# Design review: an antibody Fv against bacterial single-stranded DNA-binding protein

Target sequence: MFQQTLIVGRIGRDPEMRYTPGGIPVTNFSVAVDRRWTDANGQTQEKVTWFRIICWRKLAEVTAQYVKKGQRILVAGDIEATAWLDRDGTPRASLELTAERVRFLSDRERETEGEGGPPAEVVAEGDKEAVAGGELPF

Starting Fv, with heavy and light chains each numbered sequentially: VH: EVQLQQSGAELVKPGASVKLSCKASGYTATYNEMHWVKQRPGRGLEWIGRIVTSIGITKYNLKFKSKATLTVDKPSSTAYMQLSSLTSEDSAVYYCARTDVDDDKLKYYWGQGTTLTVSS VL: QAVVTQESALTTSPGETVTLTCRSSTGADLTGHAVNWVQEKPRHLFTGLIGGTSNRNPGVPARFSGSLIGNKAALTITGAQTEDEAIYFCALMGADFTVFGGGTKLTVL

Here is the predicted structure of the unmutated complex.
């Protein structure tokens, strides 16, 4: 059985790291993936899909350190849709992506900020070392 | 299980620096943190900081941020703490303490301590 | 920042159940943190007992158990033994810090 989901988007807010009661580090943040098009009436349309990113262990520390609001990021991992009823009985849903690897995507203006900064790509524990640049292996 | 062996006692002069070591042996979890702790009589245990050994990311108690520097040498499985600008307030026993996470379970290991005496 | 408090001393007898507590000084919920427990015996002999709130280290007797509910973590010794006489510290582990309680001296008479 196999699943692989890959997104590229922008960080919605600074990450929040915590430890579970079991002592396992976890970091959450949100990524906005937008799509723009021109409809049949010539009007510009835009749709934003939000993903909640869940990073464990090594990835939790790396993302807590280096993820900043507004940055572009590539996240590959396993997606799950969750749904519930809120207090008012309204259906809610969340797209939750558990990261297996992340890639920090630089804008040209940011190339010089990262002297001594994050690796270009970070993978979860037990994987081989990250491959700098190029296409991510899937 | 993990065993932590710390370097031997140190006697140093005020104003000097010292580098304490903590060598880990035994099973190594895929995620682990090395923590450093100060103990003085009557003052309990004070957390100095920790380092994620696989990636070198550190966190420090603000009280010690200008005093301590944590590093790791991965090939030798040895963590280091350098203490700078030593004063008599730095005389203490220093421990390394390690948190290992494997199979979603945390194990908590302590070294034997290193006594540091700062004396004129 | 976060501070935790422990009983300064407790006395129990062999075979009895005793519970040591590690409580948030502000009453704040401790979720988002983990609590580790370490035992200190004479001559600075420290032995990690419980990691991640409830996980016993290898070789730690089953009479030791840990829990965390709300603003309180607990170390329970079910059927205390004379060798359990020691000082017990909790360590509250958060994203940016670890803080130790003041330690509980357990006497077993």
């Amino acid at each position: 059985m196999f699943q692989q989901t890959l997104i590229v988007g922008r960080i919605g807010r600074d990450p929040e790291m915590r430890y579970t009661p079991g002592g396992i580090p976890v970091t959450n943040f949100s990524v906005a993936v937008d799509r723009r098009w021109t409809d049949a009436n010539g009007q510009t349309q835009e749709k934003v899909t939000w993903f909640r990113i869940i990073c464990w262990r090594k990835l939790a520390e790396v993302t807590a350190q280096y993820v900043k609001k507004g940055q572009r990021i590539l996240v590959a991992g396993d997606i799950e849709a969750t749904a519930w009823l809120d207090r008012d009985g309204t259906p809610r849903a969340s797209l939750e992506l558990t990261a297996e690897r992340v890639r920090f995507l630089s804008d040209r203006e940011r190339e010089t900020e990262g002297e001594g900064g994050p690796p270009a790509e970070v993978v979860a524990e037990g994987d081989k070392e990250a491959v700098a640049g190029g296409e991510l292996p899937f | 299980e993990v065993q932590l062996q710390q370097s031997g006692a140190e006697l140093v002069k005020p104003g000097a620096s010292v580098k304490l070591s903590c060598k880990a042996s035994g099973y190594t979890a895929t995620y682990n943190e090395m923590h450093w702790v100060k103990q003085r009589p009557g003052r309990g245990l004070e957390w100095i900081g920790r380092i994620v050994t696989s990636i070198g990311i550190t966190k420090y108690n603000l009280k010690f941020k200008s005093k301590a520097t944590l590093t790791v040498d991965k090939p030798s499985s040895t963590a280091y703490m350098q203490l700078s600008s030593l004063t008599s307030e730095d005389s203490a026993v220093y421990y390394c303490a390690r948190t290992d996470v494997d199979d979603d379970k945390l194990k908590y290991y302590w070294g034997q301590g290193t006594t540091l005496t700062v004396s004129s | 920042q976060a501070v935790v408090t422990q009983e300064s001393a407790l006395t129990t007898s062999p075979g009895e159940t005793v519970t040591l507590t590690c409580r948030s000084s502000t009453g704040a919920d401790l979720t988002g943190h983990a609590v580790n427990w370490v035992q200190e015996k004479p001559r600075h002999l420290f032995t990690g007992l419980i990691g991640g709130t409830s996980n016993r280290n290898p070789g730690v007797p089953a009479r030791f158990s840990g829990s965390l509910i709300g603003n309180k973590a607990a170390l329970t010794i079910t059927g205390a033994q004379t060798e359990d006489e020691a000082i017990y510290f909790c360590a509250l582990m958060g994203a940016d810090f670890t803080v130790f309680g003041g330690g509980t001296k357990l006497t077993v008479l």

Every structure and binding effect described here is a computational prediction, with nothing measured.

## The light-chain loops and CDR-H3

Step 1 changes light aspartate 96 to asparagine in CDR-L3, and the variant is predicted to bind far more weakly. Light Asp96 has no lasting contact with the target, yet with Asn the Fv cannot be placed reliably. The contacts do not explain this result.

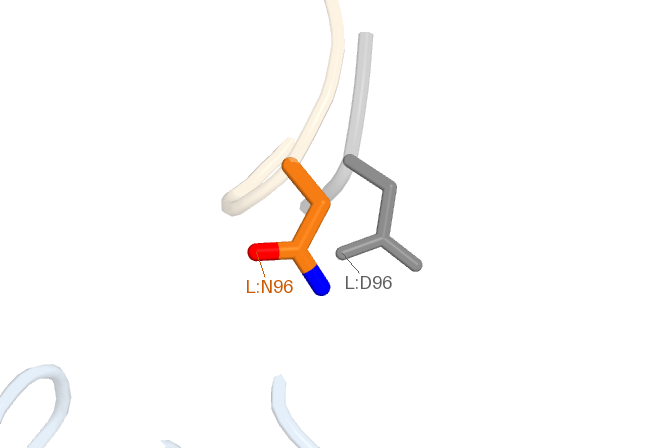
Light aspartate 96 (gray) to asparagine (orange), overlaid on the parent pose, with no target residue (blue in other close-ups) near enough to draw. The close-ups each come from a single predicted structure, whose polar contacts are dashed; a bond that most other predictions lack is treated as absent in the text.

Step 2, light histidine 33 to tyrosine in CDR-L1, gives a large predicted loss. Light His33 forms a backbone-to-backbone hydrogen bond with target Tyr19, while the variant has no dependable pose. Tyrosine offers the same backbone groups, so its larger ring may be disturbing the loop.

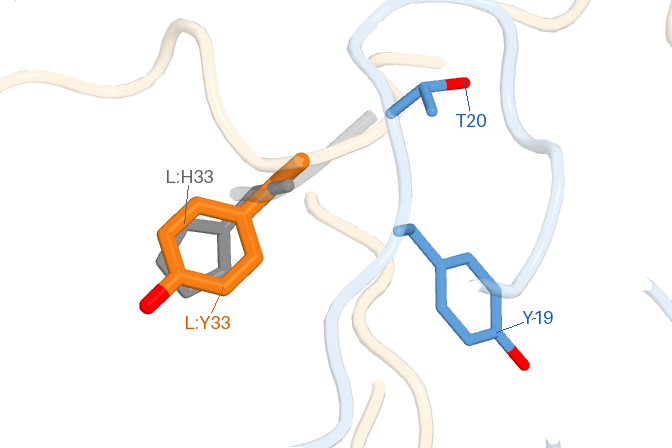
Light histidine 33 to tyrosine, overlaid on the parent pose beside target Tyr19 and Thr20.

In step 3, heavy leucine 106 to serine in CDR-H3 is predicted to weaken binding sharply. The leucine rests against target Gly23, and with serine the arrangement becomes uncertain. Glycine leaves its backbone exposed, and a small polar side chain probably covers that surface poorly.

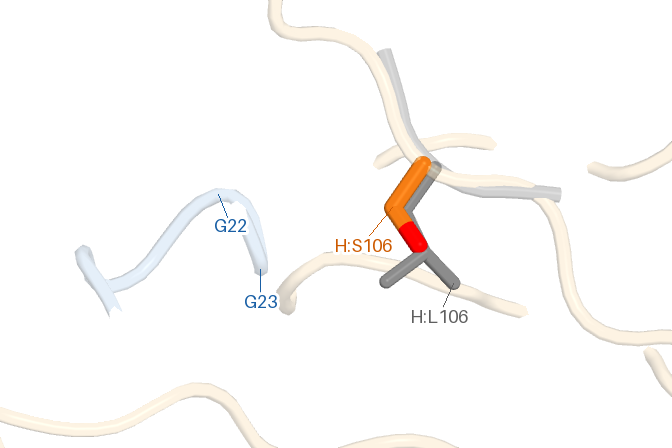
Heavy leucine 106 to serine, overlaid on the parent pose beside target Gly22 and Gly23.

Step 4 takes light glycine 94 to tyrosine in CDR-L3, at a large predicted cost. The glycine only grazes target Tyr19, and no convincing complex emerges for the variant. The loop may lack room for a ring or depend on glycine's backbone freedom.

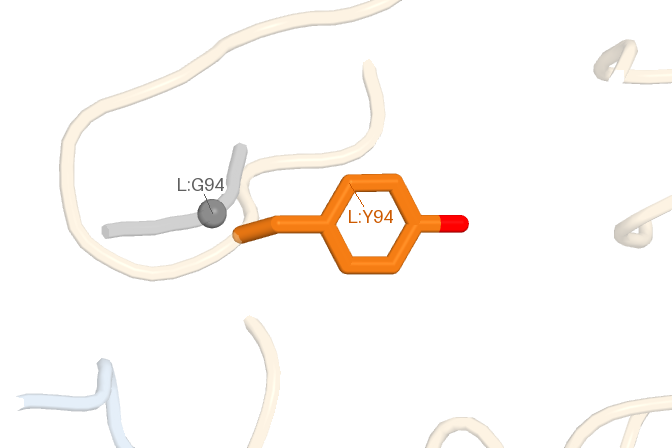
Light glycine 94 to tyrosine, overlaid on the parent pose, with no target residue near enough to draw.

## CDR-H2, CDR-H1 and the target helix

With heavy serine 54 to phenylalanine in CDR-H2, the step 5 variant is predicted to bind much more weakly. Heavy Ser54 brushes target Lys58, whereas the phenylalanine variant finds no clear placement. A bulky nonpolar ring may be a poor neighbor for the lysine's charged tip.

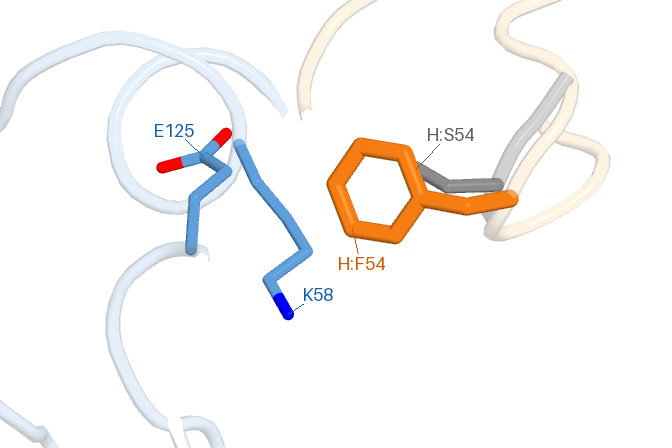
Heavy serine 54 to phenylalanine, overlaid on the parent pose beside target Lys58 and Glu125.

With heavy serine 54 to aspartate, the step 6 variant is predicted to bind more tightly. The glancing contact with target Lys58 becomes a salt bridge. Aspartate adds a complementary charge with little extra bulk, which plausibly explains why it fares so differently from phenylalanine. This variant becomes the parent sequence.

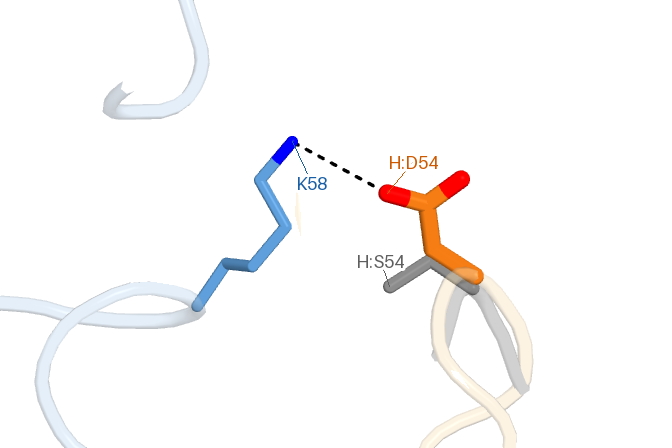
Heavy serine 54 to aspartate, with target Lys58.

Step 7, heavy arginine 50 to phenylalanine in CDR-H2, brings a large predicted loss. Heavy Arg50 forms a salt bridge with Glu61 on the target helix, and the pose is unreliable once it is replaced. Phenylalanine cannot pair with a carboxylate, so that target charge is probably left poorly compensated.

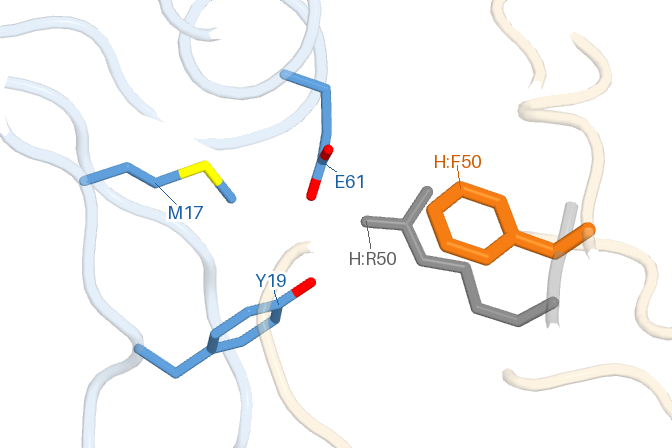
Heavy arginine 50 to phenylalanine, with target Met17, Tyr19 and Glu61.

Step 8 changes heavy tyrosine 31 to phenylalanine in CDR-H1, and predicted binding falls steeply. The tyrosine lies against target Pro25, Arg57, Lys58 and Glu61, and hydrogen-bonds to Glu61. Removing only its hydroxyl leaves no trustworthy pose, which suggests that this bond matters alongside the ring's packing.

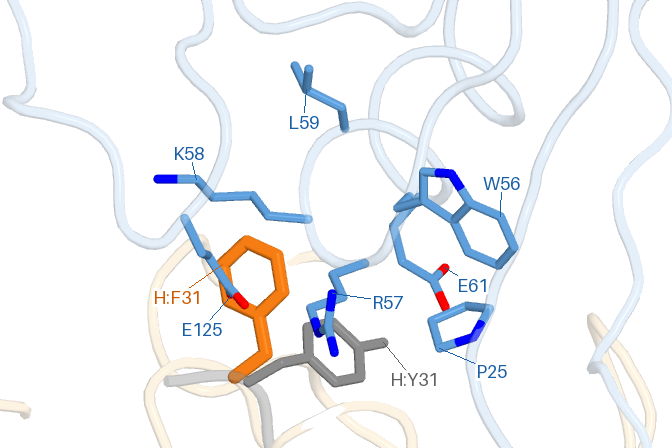
Heavy tyrosine 31 to phenylalanine, overlaid on the parent pose among target residues including Pro25, Arg57, Lys58 and Glu61.

Next door, step 9 takes heavy threonine 30 to lysine and is predicted to bind far more weakly. In the parent sequence, the threonine only skims target Glu125. Lysine could in principle pair with that acid, but the variant has no well-defined pose, and the contacts leave the loss unexplained.

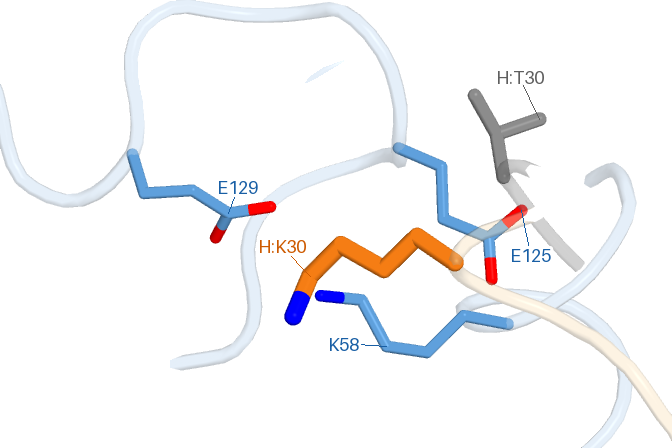
Heavy threonine 30 to lysine, overlaid on the parent pose beside target Lys58, Glu125 and Glu129.

Heavy lysine 59 to proline in CDR-H2, step 10, produces a large predicted loss. The lysine makes only faint contact with target Gln65, yet the proline variant cannot be positioned with confidence. Proline removes a backbone hydrogen-bond donor and may distort the segment that supports this loop.

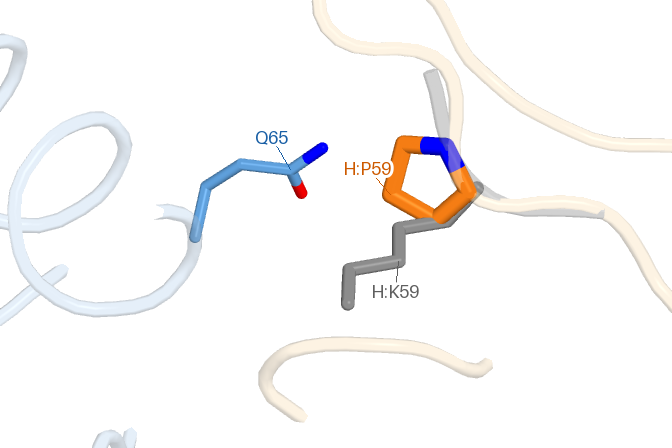
Heavy lysine 59 to proline, overlaid on the parent pose beside target Gln65.

## Around target Tyr19 and the Pro21 turn

Step 11 changes light glycine 52 to alanine in CDR-L2, and binding is predicted to be much weaker. The glycine lightly meets target Pro21, Gly22 and Gly23, while alanine presses against Gly22. Closer contact need not help: the added methyl group may crowd the turn or strain the antibody loop.

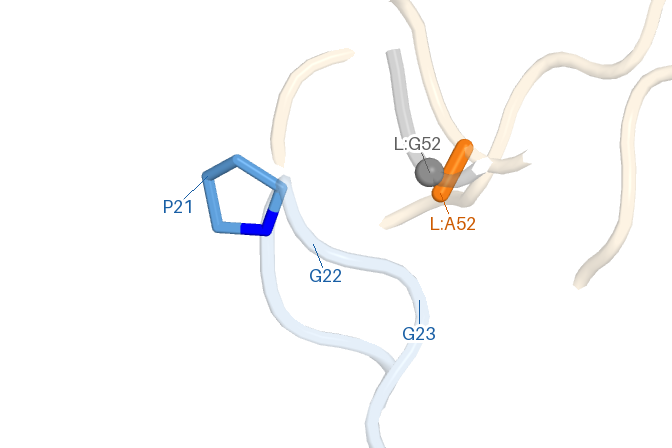
Light glycine 52 to alanine, with target Pro21, Gly22 and Gly23.

Step 12 changes heavy glutamate 33 to proline in CDR-H1, for a predicted gain. Heavy Glu33 lies against target Tyr19 and hydrogen-bonds to it, but also sits near the like charge of target Glu61. Proline makes no persistent target contact. Elsewhere, heavy Lys59 gains a hydrogen bond to target Gln65, and light Ala34 settles against target Tyr19.

Relief of charge repulsion probably outweighs the lost contacts, although a change in loop shape could also contribute. Heavy Pro33 joins heavy Asp54 in the parent sequence.

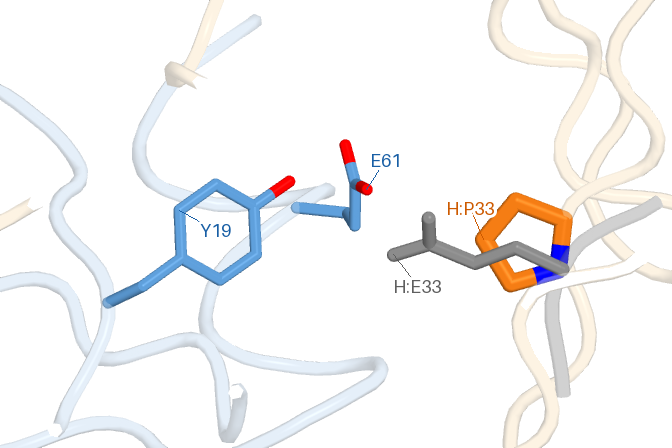
Heavy glutamate 33 to proline, with target Tyr19 and Glu61.

In step 13, heavy tyrosine 31 to arginine gives a large predicted loss. The tyrosine now rests on target Pro25, Arg57 and Glu61 and keeps its hydrogen bond to Glu61, whereas arginine yields no reliable complex. Taken with the phenylalanine result, this suggests that the site needs ring and hydroxyl together.

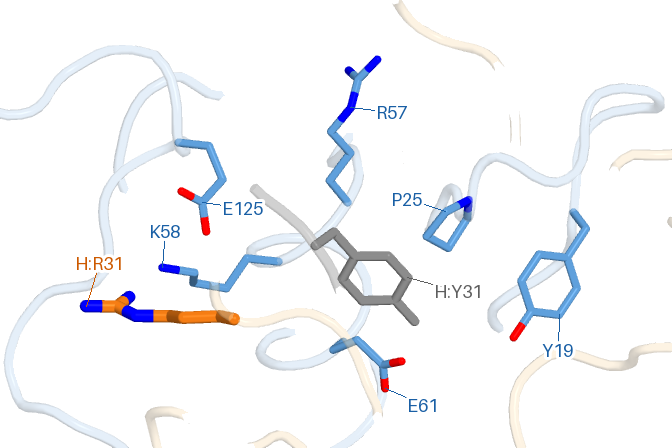
Heavy tyrosine 31 to arginine, overlaid on the parent pose among target residues including Tyr19, Pro25, Arg57 and Glu61.

Step 14 takes light methionine 93 to valine in CDR-L3, and the variant is predicted to bind more weakly. Both side chains sit against target Tyr19, so the contacts alone do not separate them. The longer, flexible methionine may fit the ring better than branched valine does.

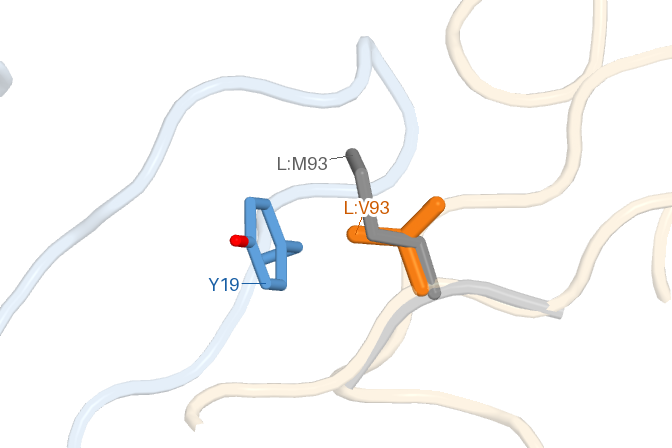
Light methionine 93 to valine, with target Tyr19.

Step 15 repeats light aspartate 96 to asparagine on the current parent sequence, with essentially no predicted change. Neither residue holds a contact with the target, and the substitution is not kept. The contrast with step 1 may reflect the altered heavy chain or uncertainty in the predictions.

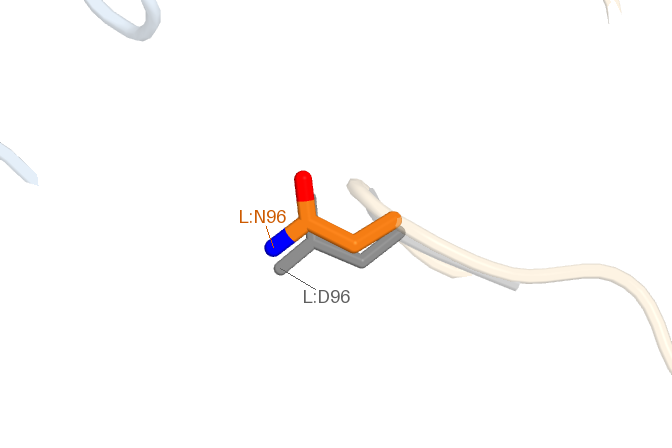
Light aspartate 96 to asparagine, with no target residue near enough to draw.

Light threonine 53 to serine in CDR-L2, step 16, leaves predicted binding about the same. Threonine hydrogen-bonds to the backbone of target Pro21, while serine only grazes that residue, so the bond appears to contribute little. The parent sequence keeps threonine.

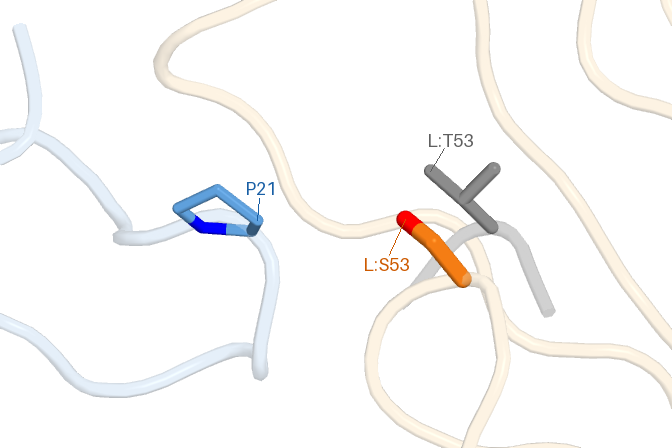
Light threonine 53 to serine, with target Pro21.

## The interface as a whole

The best design carries heavy serine 54 to aspartate and heavy glutamate 33 to proline, with the light chain unchanged. It is predicted to bind more tightly than the starting Fv, and its interface is modelled with moderate confidence.

Final sequence: VH: EVQLQQSGAELVKPGASVKLSCKASGYTATYNPMHWVKQRPGRGLEWIGRIVTDIGITKYNLKFKSKATLTVDKPSSTAYMQLSSLTSEDSAVYYCARTDVDDDKLKYYWGQGTTLTVSS VL: QAVVTQESALTTSPGETVTLTCRSSTGADLTGHAVNWVQEKPRHLFTGLIGGTSNRNPGVPARFSGSLIGNKAALTITGAQTEDEAIYFCALMGADFTVFGGGTKLTVL

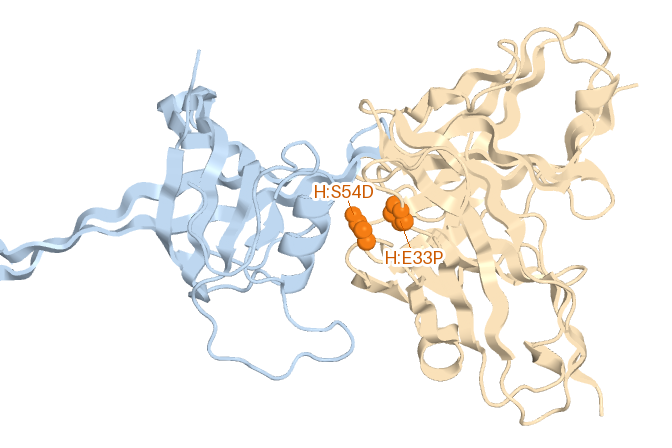
The final complex, with the target pale blue, the Fv pale orange and the side chains that differ from the start as orange spheres.

At the target helix, the predictions favor complementary charge and specific hydrogen bonds. Target Glu61 is best served by a positive arginine at heavy 50 and a tyrosine at heavy 31, with proline preferred over an acid at heavy 33. Target Lys58 favors a short acidic side chain at heavy 54. In the model, heavy Val52, Ile55 and Ile57 add nonpolar packing along the helix, and heavy Asp104 pairs with nearby target Arg57, though these positions are untested.

Along target Met17 to Ile24, the predictions favor a close steric fit: leucine at heavy 106, methionine at light 93, histidine at light 33, and glycine at light 52 and 94. Light 53 accepts either threonine or serine.

The predictions argue against adding bulk at those light-chain glycines, replacing the polar partners of target Glu61 or Lys58 with phenylalanine, and placing lysine at heavy 30 or proline at heavy 59. A position with little target contact should not be assumed free to change.